# Mutating an antibody Fv against a GTP-binding protein

The target was a GTP-binding protein, or possibly one domain of it: MHIEHHPLISEFPEHRAAIHALKLSDAHFNRLAGEFEKLDKAITRAENGEEHLGDLALEVLKKQRLSLKDQLWDSLQKVVPN

The starting Fv, with its heavy chain (HC) and light chain (LC) each numbered sequentially, was: VH: QVQLVQSGAEVKKPGSSVKVSCKASGYFFSLSEIHWVRQAPGQGLEWIGYIDPFDGKIEYNQKFKDKATITADESTNTAYMELSSLRSEDTAVYYCARYLFLRYYWGQGTLVTVSS VL: DIQMTQSPSTLSASVGDRVTITCSASSSINYVHWYQQKPGKAPKLLIYTTSKLASGVPARFSGSGSGTEFTLTISSLQPDDFATYYCHQDYNKRWTFGQGTKVEVK

The predicted pose of the binder on its target:
């Protein structure tokens, strides 16, 4: 089964406008967002059986995805309203 | 482990071309950016361009736009850089460098010598 | 593209000295990376994202800075540290390097 999704907006749906604005105005944020999307697609392919990936390698990808999510959140919370 | 292994040294005549390979070990080739950098004898580091194997995006330093052609083959985890119309001033060590998980990993370098 | 200017170009120092190398960007950037290079070898990553040590890099190396000014510091120079050092910016995936700083024996 192949699953398509939009992981960054899905993780922070209430902040869609801030995400779009930061991707345009902050090159570092835009870079991290792109890396997050790549990781999520690679994980999804492995979990759907579309790519062969060992358990240890998949865990490495999941840890990196979580790290990127936290960094993206750090940037978002600096610009979102109280 | 993340390693990059480049093809061996080349000696070329002016006007010819050369294709340097850069093979990435391990997983995650499509998650990487592969950059190419040259270093002429006794000189600093000079960026040539990159390819992102995930979506095929390629960008070049304007200085090298008509000199270098960067490609990648996901099936072999290998990036390539071809230099055309070689001149003596293209004599340098050419490095590939891999961006993966916020880190940069470098190949060992490939010496390209252009002489008559 | 963003220009990176290192200072000094050459630095003479003795084992045990505190060494400071600076890098100035032509416009504001988020961070820099620092490399060490010895003759005949590829550049080795020392510091990434301004201040984070790469794996296996001794704690005597540190980095700091923001905006347009960045610094690499070696707190107590060791014999293995005589080398050339480069700063590197990767803003928008387009790279430039400082011209290099050669740290040599006094």
């Amino acid at each position: 089964m192949h699953i398509e999704h939009h992981p960054l907006i899905s993780e922070f749906p209430e902040h869609r406008a801030a995400i779009h604005a930061l991707k345009l105005s902050d090159a570092h944020f835009n870079r991290l967002a792109g890396e997050f999307e790549k990781l999520d697609k690679a994980i999804t392919r492995a979990e759907n059986g579309e790519e062969h990936l060992g358990d240890l390698a998949l865990e490495v990808l999941k840890k990196q995805r979580l790290s990127l999510k936290d960094q993206l959140w750090d940037s978002l919370q600096k610009v979102v309203p109280n | 482990q993340v390693q990059l292994v480049q093809s061996g040294a080349e000696v070329k005549k002016p006007g010819s071309s050369v294709k340097v390979s850069c093979k990435a070990s391990g997983y995650f080739f499509s998650l990487s950016e592969i950059h190419w950098v040259r270093q002429a004898p006794g000189q600093g580091l000079e960026w040539i361009g990159y390819i992102d194997p995930f979506d095929g995006k390629i960008e070049y330093n304007q200085k090298f736009k008509d000199k270098a052609t960067i490609t990648a083959d996901e099936s072999t985890n290998t990036a390539y850089m071809e230099l055309s119309s070689l001149r003596s001033e293209d004599t340098a060590v050419y490095y590939c460098a891999r961006y993966l998980f916020l880190r940069y990993y470098w190949g060992q370098g490939t010496l390209v010598t252009v002489s008559s | 593209d963003i220009q990176m200017t290192q200072s000094p170009s050459t630095l003479s120092a003795s084992v045990g000295d505190r060494v400071t190398i600076t890098c100035s960007a032509s416009s504001s950037i988020n961070y820099v990376h620092w490399y060490q290079q010895k003759p005949g070898k590829a550049p080795k990553l020392l510091i990434y994202t301004t201040s984070k040590l790469a794996s296996g890099v001794p704690a005597r190396f540190s980095g700091s800075g923001s905006g347009t000014e960045f610094t690499l510091t070696i707190s107590s120079l060791q014999p293995d540290d005589f080398a050339t050092y480069y700063c590197h910016q990767d803003y928008n995936k387009r790279w430039t390097f400082g011209q290099g700083t050669k740290v040599e024996v006094k």

Every structure and every effect on binding described here was computed, and none was measured.

## LC N30S

Our first variant, LC N30S, was predicted to improve binding. The asparagine in CDR-L1 had rested against target H28, whereas the smaller serine only grazed it. Meanwhile, HC F101 reached target V60 and HC L102 reached target L68. Perhaps less bulk here let CDR-H3 settle closer to the target. This variant became the reference, the best design so far and the basis for further mutation.

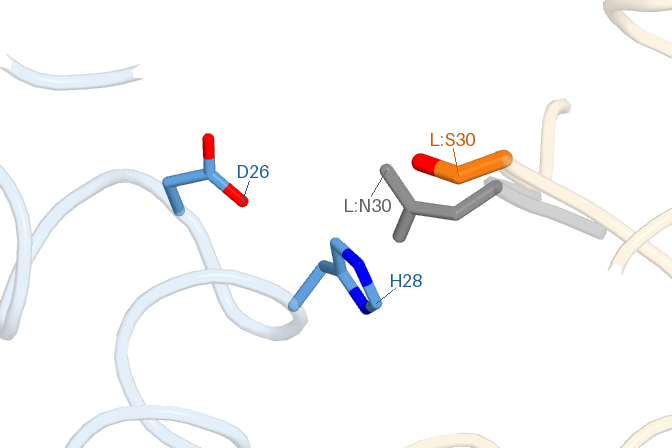
LC N30S beside target D26 and H28, with the old side chain in gray, the new one in orange and target residues in blue. These views use one predicted model apiece and draw its polar contacts as dashes; a bond that most other predictions lack is treated as absent in the text.

## LC S30R

Putting arginine at the same position, LC S30R, was predicted to impair binding severely. It restored packing against target H28, and the backbone of LC D90 gained a hydrogen bond to target R31. But the new contacts with target V60 and L68 disappeared, as did that of HC F28 with target A57. A long cationic side chain apparently cost more elsewhere than it earned locally, so we kept serine.

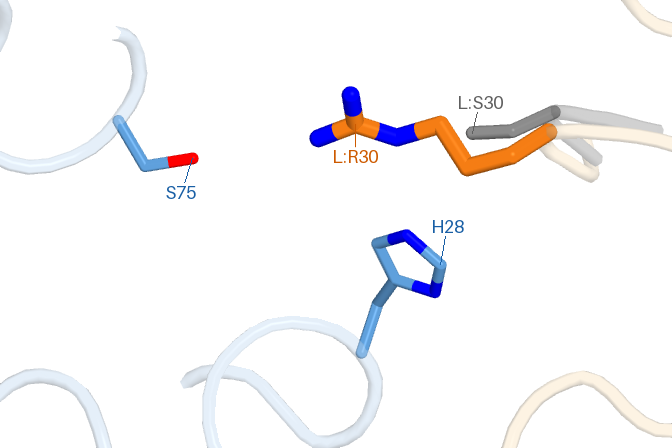
LC S30R with target H28 and S75, the old binder laid onto the new pose.

## HC Y27K

With HC Y27K, in CDR-H1, predicted binding improved. The tyrosine had lain against target L53 and A57, while the lysine hydrogen-bonded to the backbone of target H52, in a loop.

Now look at the neighbor. As the pose shifted, HC F28 left target A57 and L61 for A42, E51 and L53, and HC F54 lost target K41. A flexible hydrogen-bond donor may have anchored the loop while making room for HC F28. This became the reference.

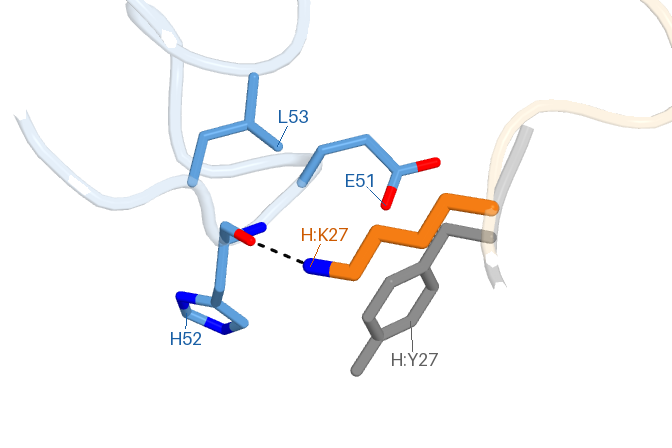
HC Y27K with target E51, H52 and L53, the old binder laid onto the new pose.

## HC K27W

HC K27W was predicted to impair binding sharply. The tryptophan gave up the hydrogen bond to target H52 and packed against target L56 and A57. The pose moved again, taking HC F28 away from target A42, E51 and L53 and toward A57, V60 and L61. So an aromatic ring here did find hydrophobic partners, but seemingly in a poorer overall arrangement. Lysine stayed.

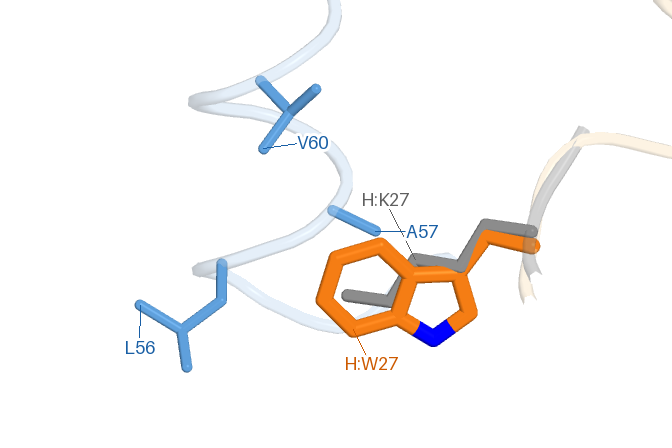
HC K27W with target L56, A57 and V60, the old binder laid onto the new pose.

## HC F101Q

Turning to CDR-H3, HC F101Q greatly impaired predicted binding. The phenylalanine had sat against target L39, A42 and L61, with its backbone hydrogen-bonded to target Q64. With glutamine, the Fv could not be placed reliably. A polar amide was presumably a poor substitute for a ring on this hydrophobic patch, and we retained the reference.

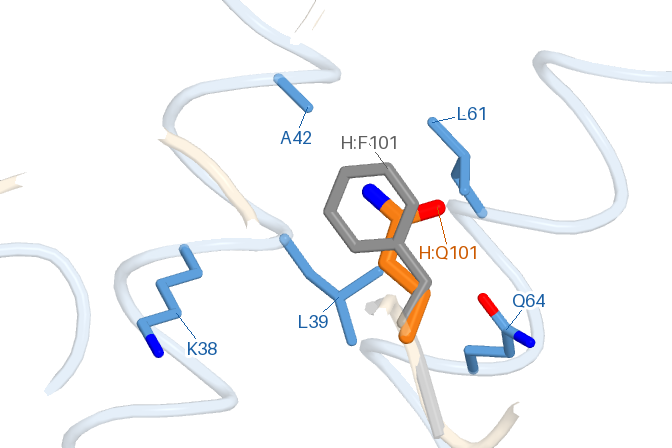
HC F101Q with target L39, A42, L61 and Q64, the variant laid onto the earlier design's pose.

## HC F54W

Predicted binding was essentially unchanged by HC F54W, in CDR-H2. The phenylalanine had packed on target E37 and K38, whose charged ends sit on hydrocarbon stems that a ring can cover. Tryptophan kept both and extended to target K41. The extra reach brought no clear benefit, so phenylalanine remained.

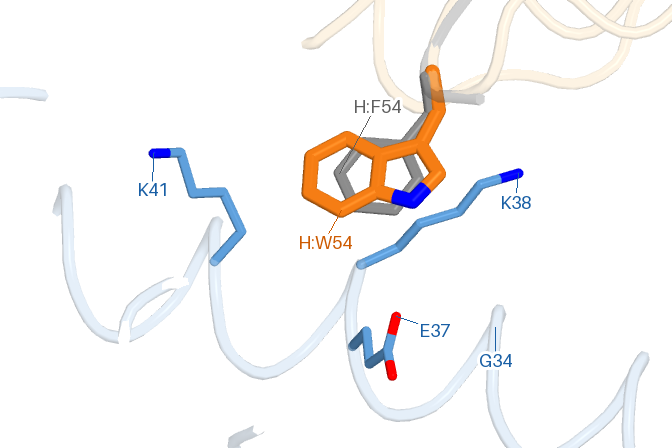
HC F54W with target E37, K38 and K41.

## HC S32K

For HC S32K, the prediction was a large impairment of binding. The CDR-H1 serine had only brushed target K38, yet the lysine variant had no dependable pose. Crowding, or repulsion between the lysines, could be responsible, though the contacts could not tell us which. We kept serine.

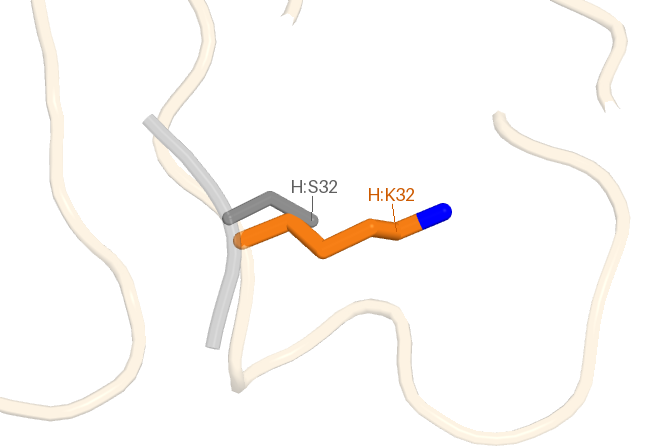
HC S32K, the variant laid onto the earlier design's pose, with no target residue close enough to be drawn.

## HC L31R and HC F101I

Together, HC L31R and HC F101I were predicted to impair binding heavily. HC L31 had packed on target K38 and A42 and used its backbone to hydrogen-bond to K38, while HC F101 had covered the adjoining hydrophobic patch. The variant's placement was too uncertain to read new contacts. Arginine might be unwelcome near target K38 and R45, but this pair could not separate that from the loss of the ring. Neither mutation was kept.

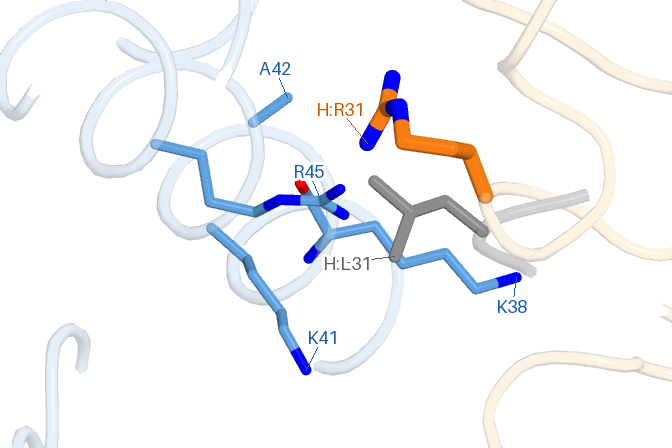
HC L31R with target K38, K41, A42 and R45, the variant laid onto the earlier design's pose.

## HC F54I

HC F54I was predicted to impair binding. Isoleucine touched target K41 but let go of E37 and K38, and LC S30 lost a hydrogen bond that it made to target H28 in the reference. Compare this with tryptophan: a flat ring seemed to cover the E37 and K38 side chains in a way that a branched aliphatic group could not. The reference stood.

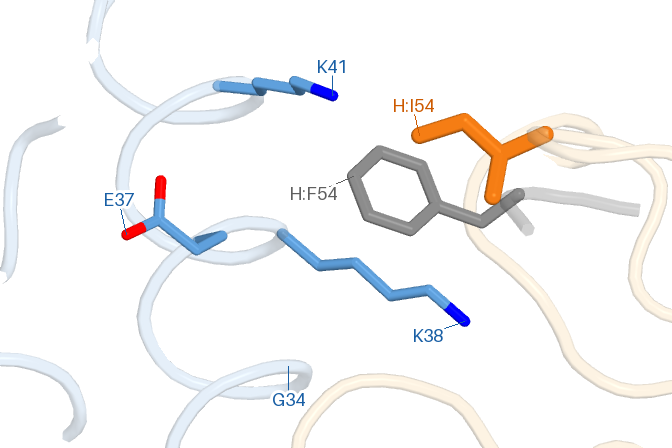
HC F54I with target E37, K38 and K41.

## HC K27Y and LC K93N

Combining HC K27Y with LC K93N left predicted binding far worse. In CDR-L3, asparagine hydrogen-bonded to target R31, replacing a lysine that had packed there close to the like charge of target K38. HC Y99 also gained a hydrogen bond to target E35.

However, the restored tyrosine traded the bond to target H52 for packing on L53 and A57, and the shifted pose moved HC F28 from target A42, E51 and L53 to V60 and L61. That resemblance to HC K27W pointed toward the tyrosine, although LC K93N was never tested alone. We took neither forward.

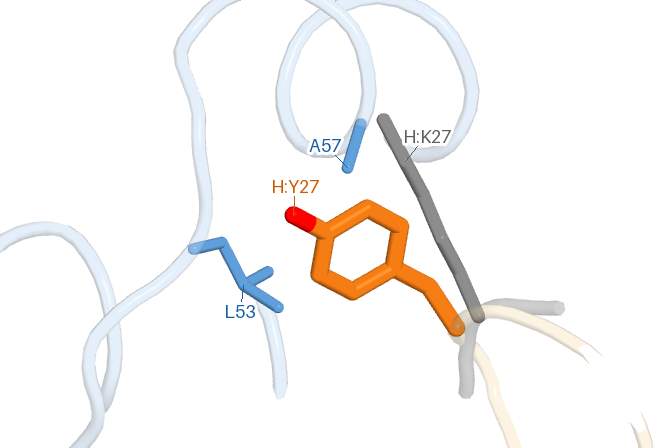
HC K27Y with target L53 and A57, the old binder laid onto the new pose.

## HC F28P and HC F54Y

The pair HC F28P and HC F54Y was predicted to impair binding substantially. Proline hardly reached target E51, where phenylalanine had covered A42, E51 and L53. The tyrosine kept target K38 and exchanged E37 for K41. In the shifted pose, HC Y99 gained a hydrogen bond to target E35, but HC K27 and HC L31 lost theirs to target H52 and K38. Proline was a plausible culprit, being small and restrictive for a loop, but its effect was not isolated. Both phenylalanines stayed.

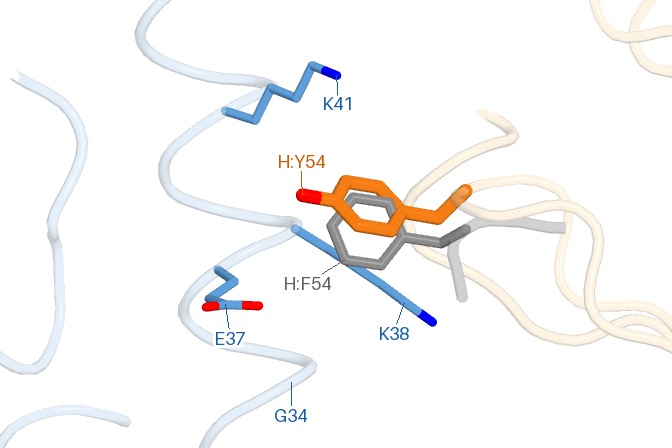
HC F54Y with target E37, K38 and K41.

## HC F101I

On its own, HC F101I caused a steep fall in predicted binding. Isoleucine held on to target L39 but lost A42, L61 and the backbone hydrogen bond to Q64. A new salt bridge from HC E33 to target K38 and a hydrogen bond from LC Y31 to target R31 did not compensate. Being hydrophobic was evidently insufficient, and the ring's size and shape probably mattered, so we kept it. This also meant that the earlier pairing told us little about HC L31R.

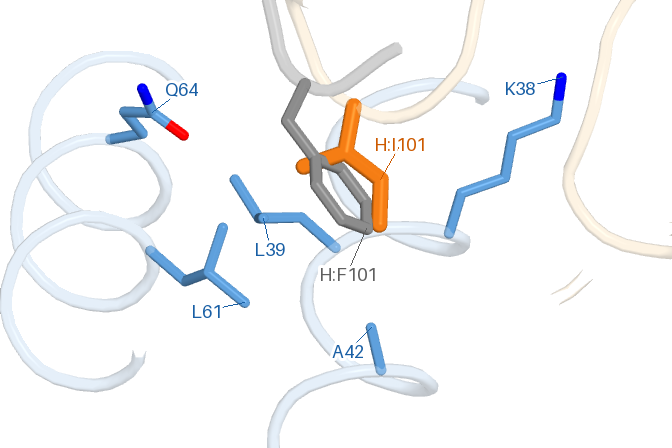
HC F101I with target L39, A42, L61 and Q64.

## HC F54R and LC S30T

Predicted binding was impaired when HC F54R accompanied LC S30T. The arginine formed a salt bridge with target E37 and still packed on K38, but placed its positive charge close to that lysine. Threonine preserved the serine's hydrogen bond and packing with target H28. Elsewhere, HC L31 lost target A42 and LC D90 lost its packing on target R31. Repulsion may have offset the salt bridge, though we could not apportion the effect. Neither mutation was adopted.

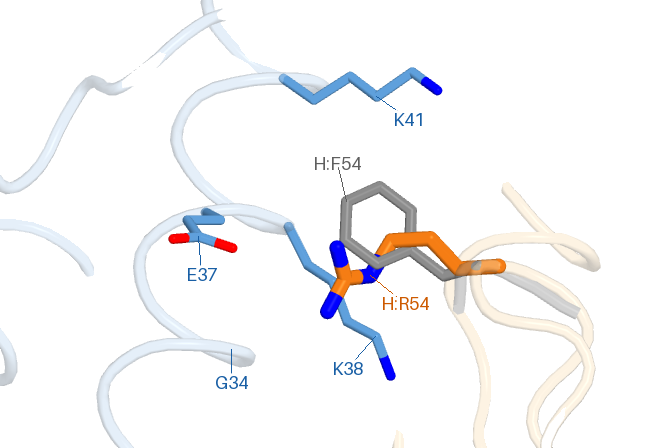
HC F54R with target E37, K38 and K41.

## HC D52Y

A major impairment of binding was predicted for HC D52Y. The CDR-H2 aspartate had formed a salt bridge with target K38, and with tyrosine no trustworthy pose emerged. The mutation removed the negative charge and added bulk, and either could have mattered. Aspartate remained.

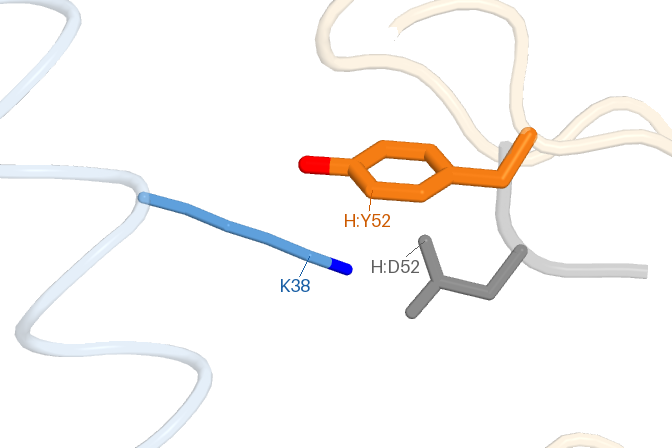
HC D52Y with target K38.

## HC Y104F and LC T50V

HC Y104F and LC T50V, made together, were predicted to improve binding. Each replaced a hydroxyl-bearing side chain with a less polar one of similar shape. The CDR-H3 tyrosine had only skimmed target R31, and the phenylalanine made no consistent target contact. Nor did either residue at LC position 50, in CDR-L2.

The changes appeared elsewhere. HC Y99 gained a hydrogen bond to target E35, HC F101 packed on target K38, and LC Y31 packed on target R31. HC Y99 lost R31, and LC S30 lost target H28. The effect may have been indirect, through the seating of the loops, but the contacts did not settle why, or which mutation helped. Both entered the reference.

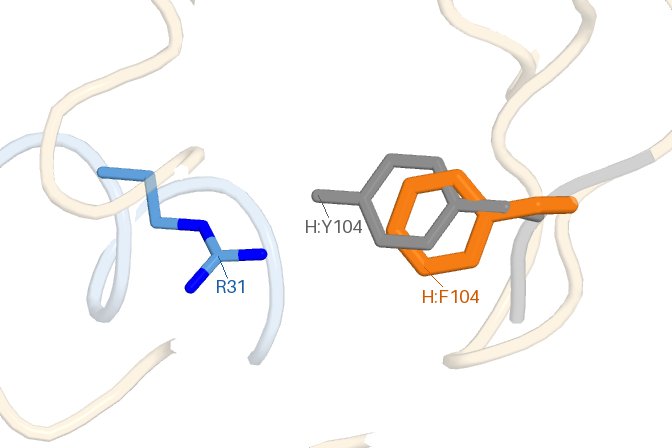
HC Y104F with target R31.

## HC F28A

Trimming a ring to a methyl group with HC F28A was predicted to impair binding drastically. The phenylalanine had bridged target A42, in a helix, and E51 and L53, in the loop. With alanine, the position of the Fv became uncertain. This single mutation supported the idea that the ring was an anchor, and we left it in place.

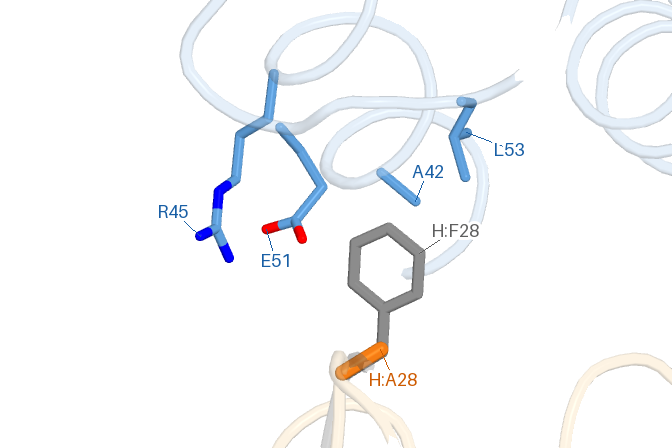
HC F28A with target A42, E51 and L53, the variant laid onto the earlier design's pose.

## HC L102S

HC L102S made no appreciable difference to predicted binding. The leucine had leaned on target Q64, which serine scarcely reached, while HC K27 gained a salt bridge with target E51. Either the leucine contributed little or the changes balanced. With no clear gain, the reference kept leucine.

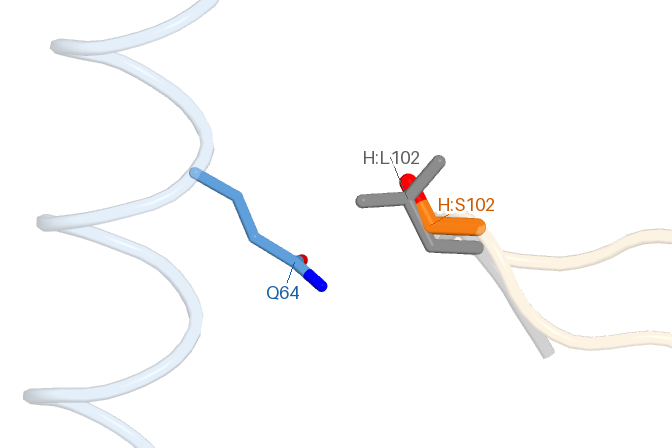
HC L102S with target Q64.

## HC D52E

Lengthening the acid with HC D52E was predicted to impair binding strongly, even though the salt bridge with target K38 survived. Nearby, HC F54 slid from target E37 and K38 to K41. HC L102 lost target Q64, while LC S30 regained target H28. The extra methylene may have displaced the neighboring ring, suggesting that length mattered here as well as charge. We kept aspartate.

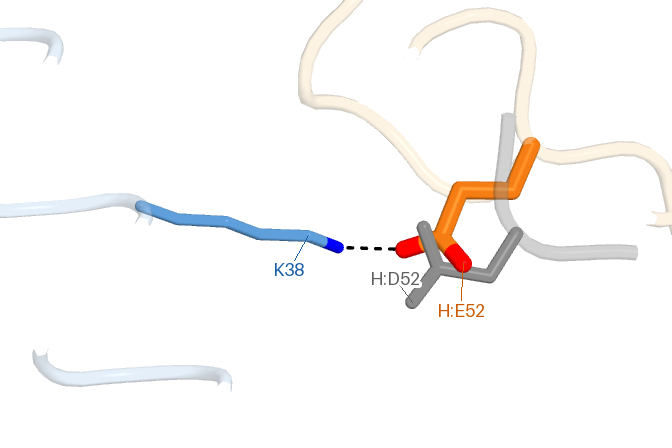
HC D52E with target K38.

## The resulting design and what this target wants

The best design carried HC Y27K, HC Y104F, LC N30S and LC T50V. Its interface was modelled with confidence, and it was predicted to bind far better than the starting Fv.

Its sequence was: VH: QVQLVQSGAEVKKPGSSVKVSCKASGKFFSLSEIHWVRQAPGQGLEWIGYIDPFDGKIEYNQKFKDKATITADESTNTAYMELSSLRSEDTAVYYCARYLFLRFYWGQGTLVTVSS VL: DIQMTQSPSTLSASVGDRVTITCSASSSISYVHWYQQKPGKAPKLLIYTVSKLASGVPARFSGSGSGTEFTLTISSLQPDDFATYYCHQDYNKRWTFGQGTKVEVK

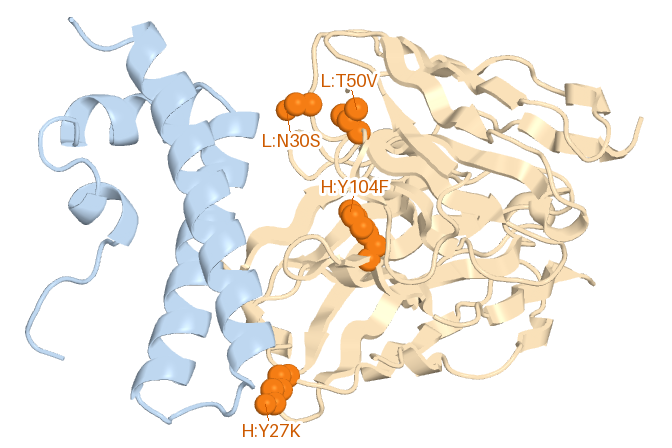
The whole final complex, with the target in pale blue, the binder in pale orange and side chains that differ from the start as orange spheres.

So what did the predictions favor? Above all, they favored phenylalanine at HC 101, against target K38, L39, A42 and L61, and at HC 28, against target A42, E51 and L53. Beside the latter, they preferred lysine at HC 27, bonding to the target H52 backbone. Around target K38, they favored a short acid at HC 52 and a ring, phenylalanine or tryptophan, at HC 54.

HC L31 on target K38 and A42, HC Y99 on target E35, and LC Y31 and LC D90 on target R31 also supported the modelled interface, though none was varied alone. At the edges, the predictions favored small serines at LC 30 and HC 32, and the less polar pairing of HC F104 with LC V50. HC 102 tolerated leucine or serine.

They argued against shrinking the anchoring phenylalanines, putting an aromatic at HC 27, enlarging HC D52, or placing long cationic side chains at LC 30 and HC 32. Throughout, a new local contact was a poor guide unless the anchors also stayed seated.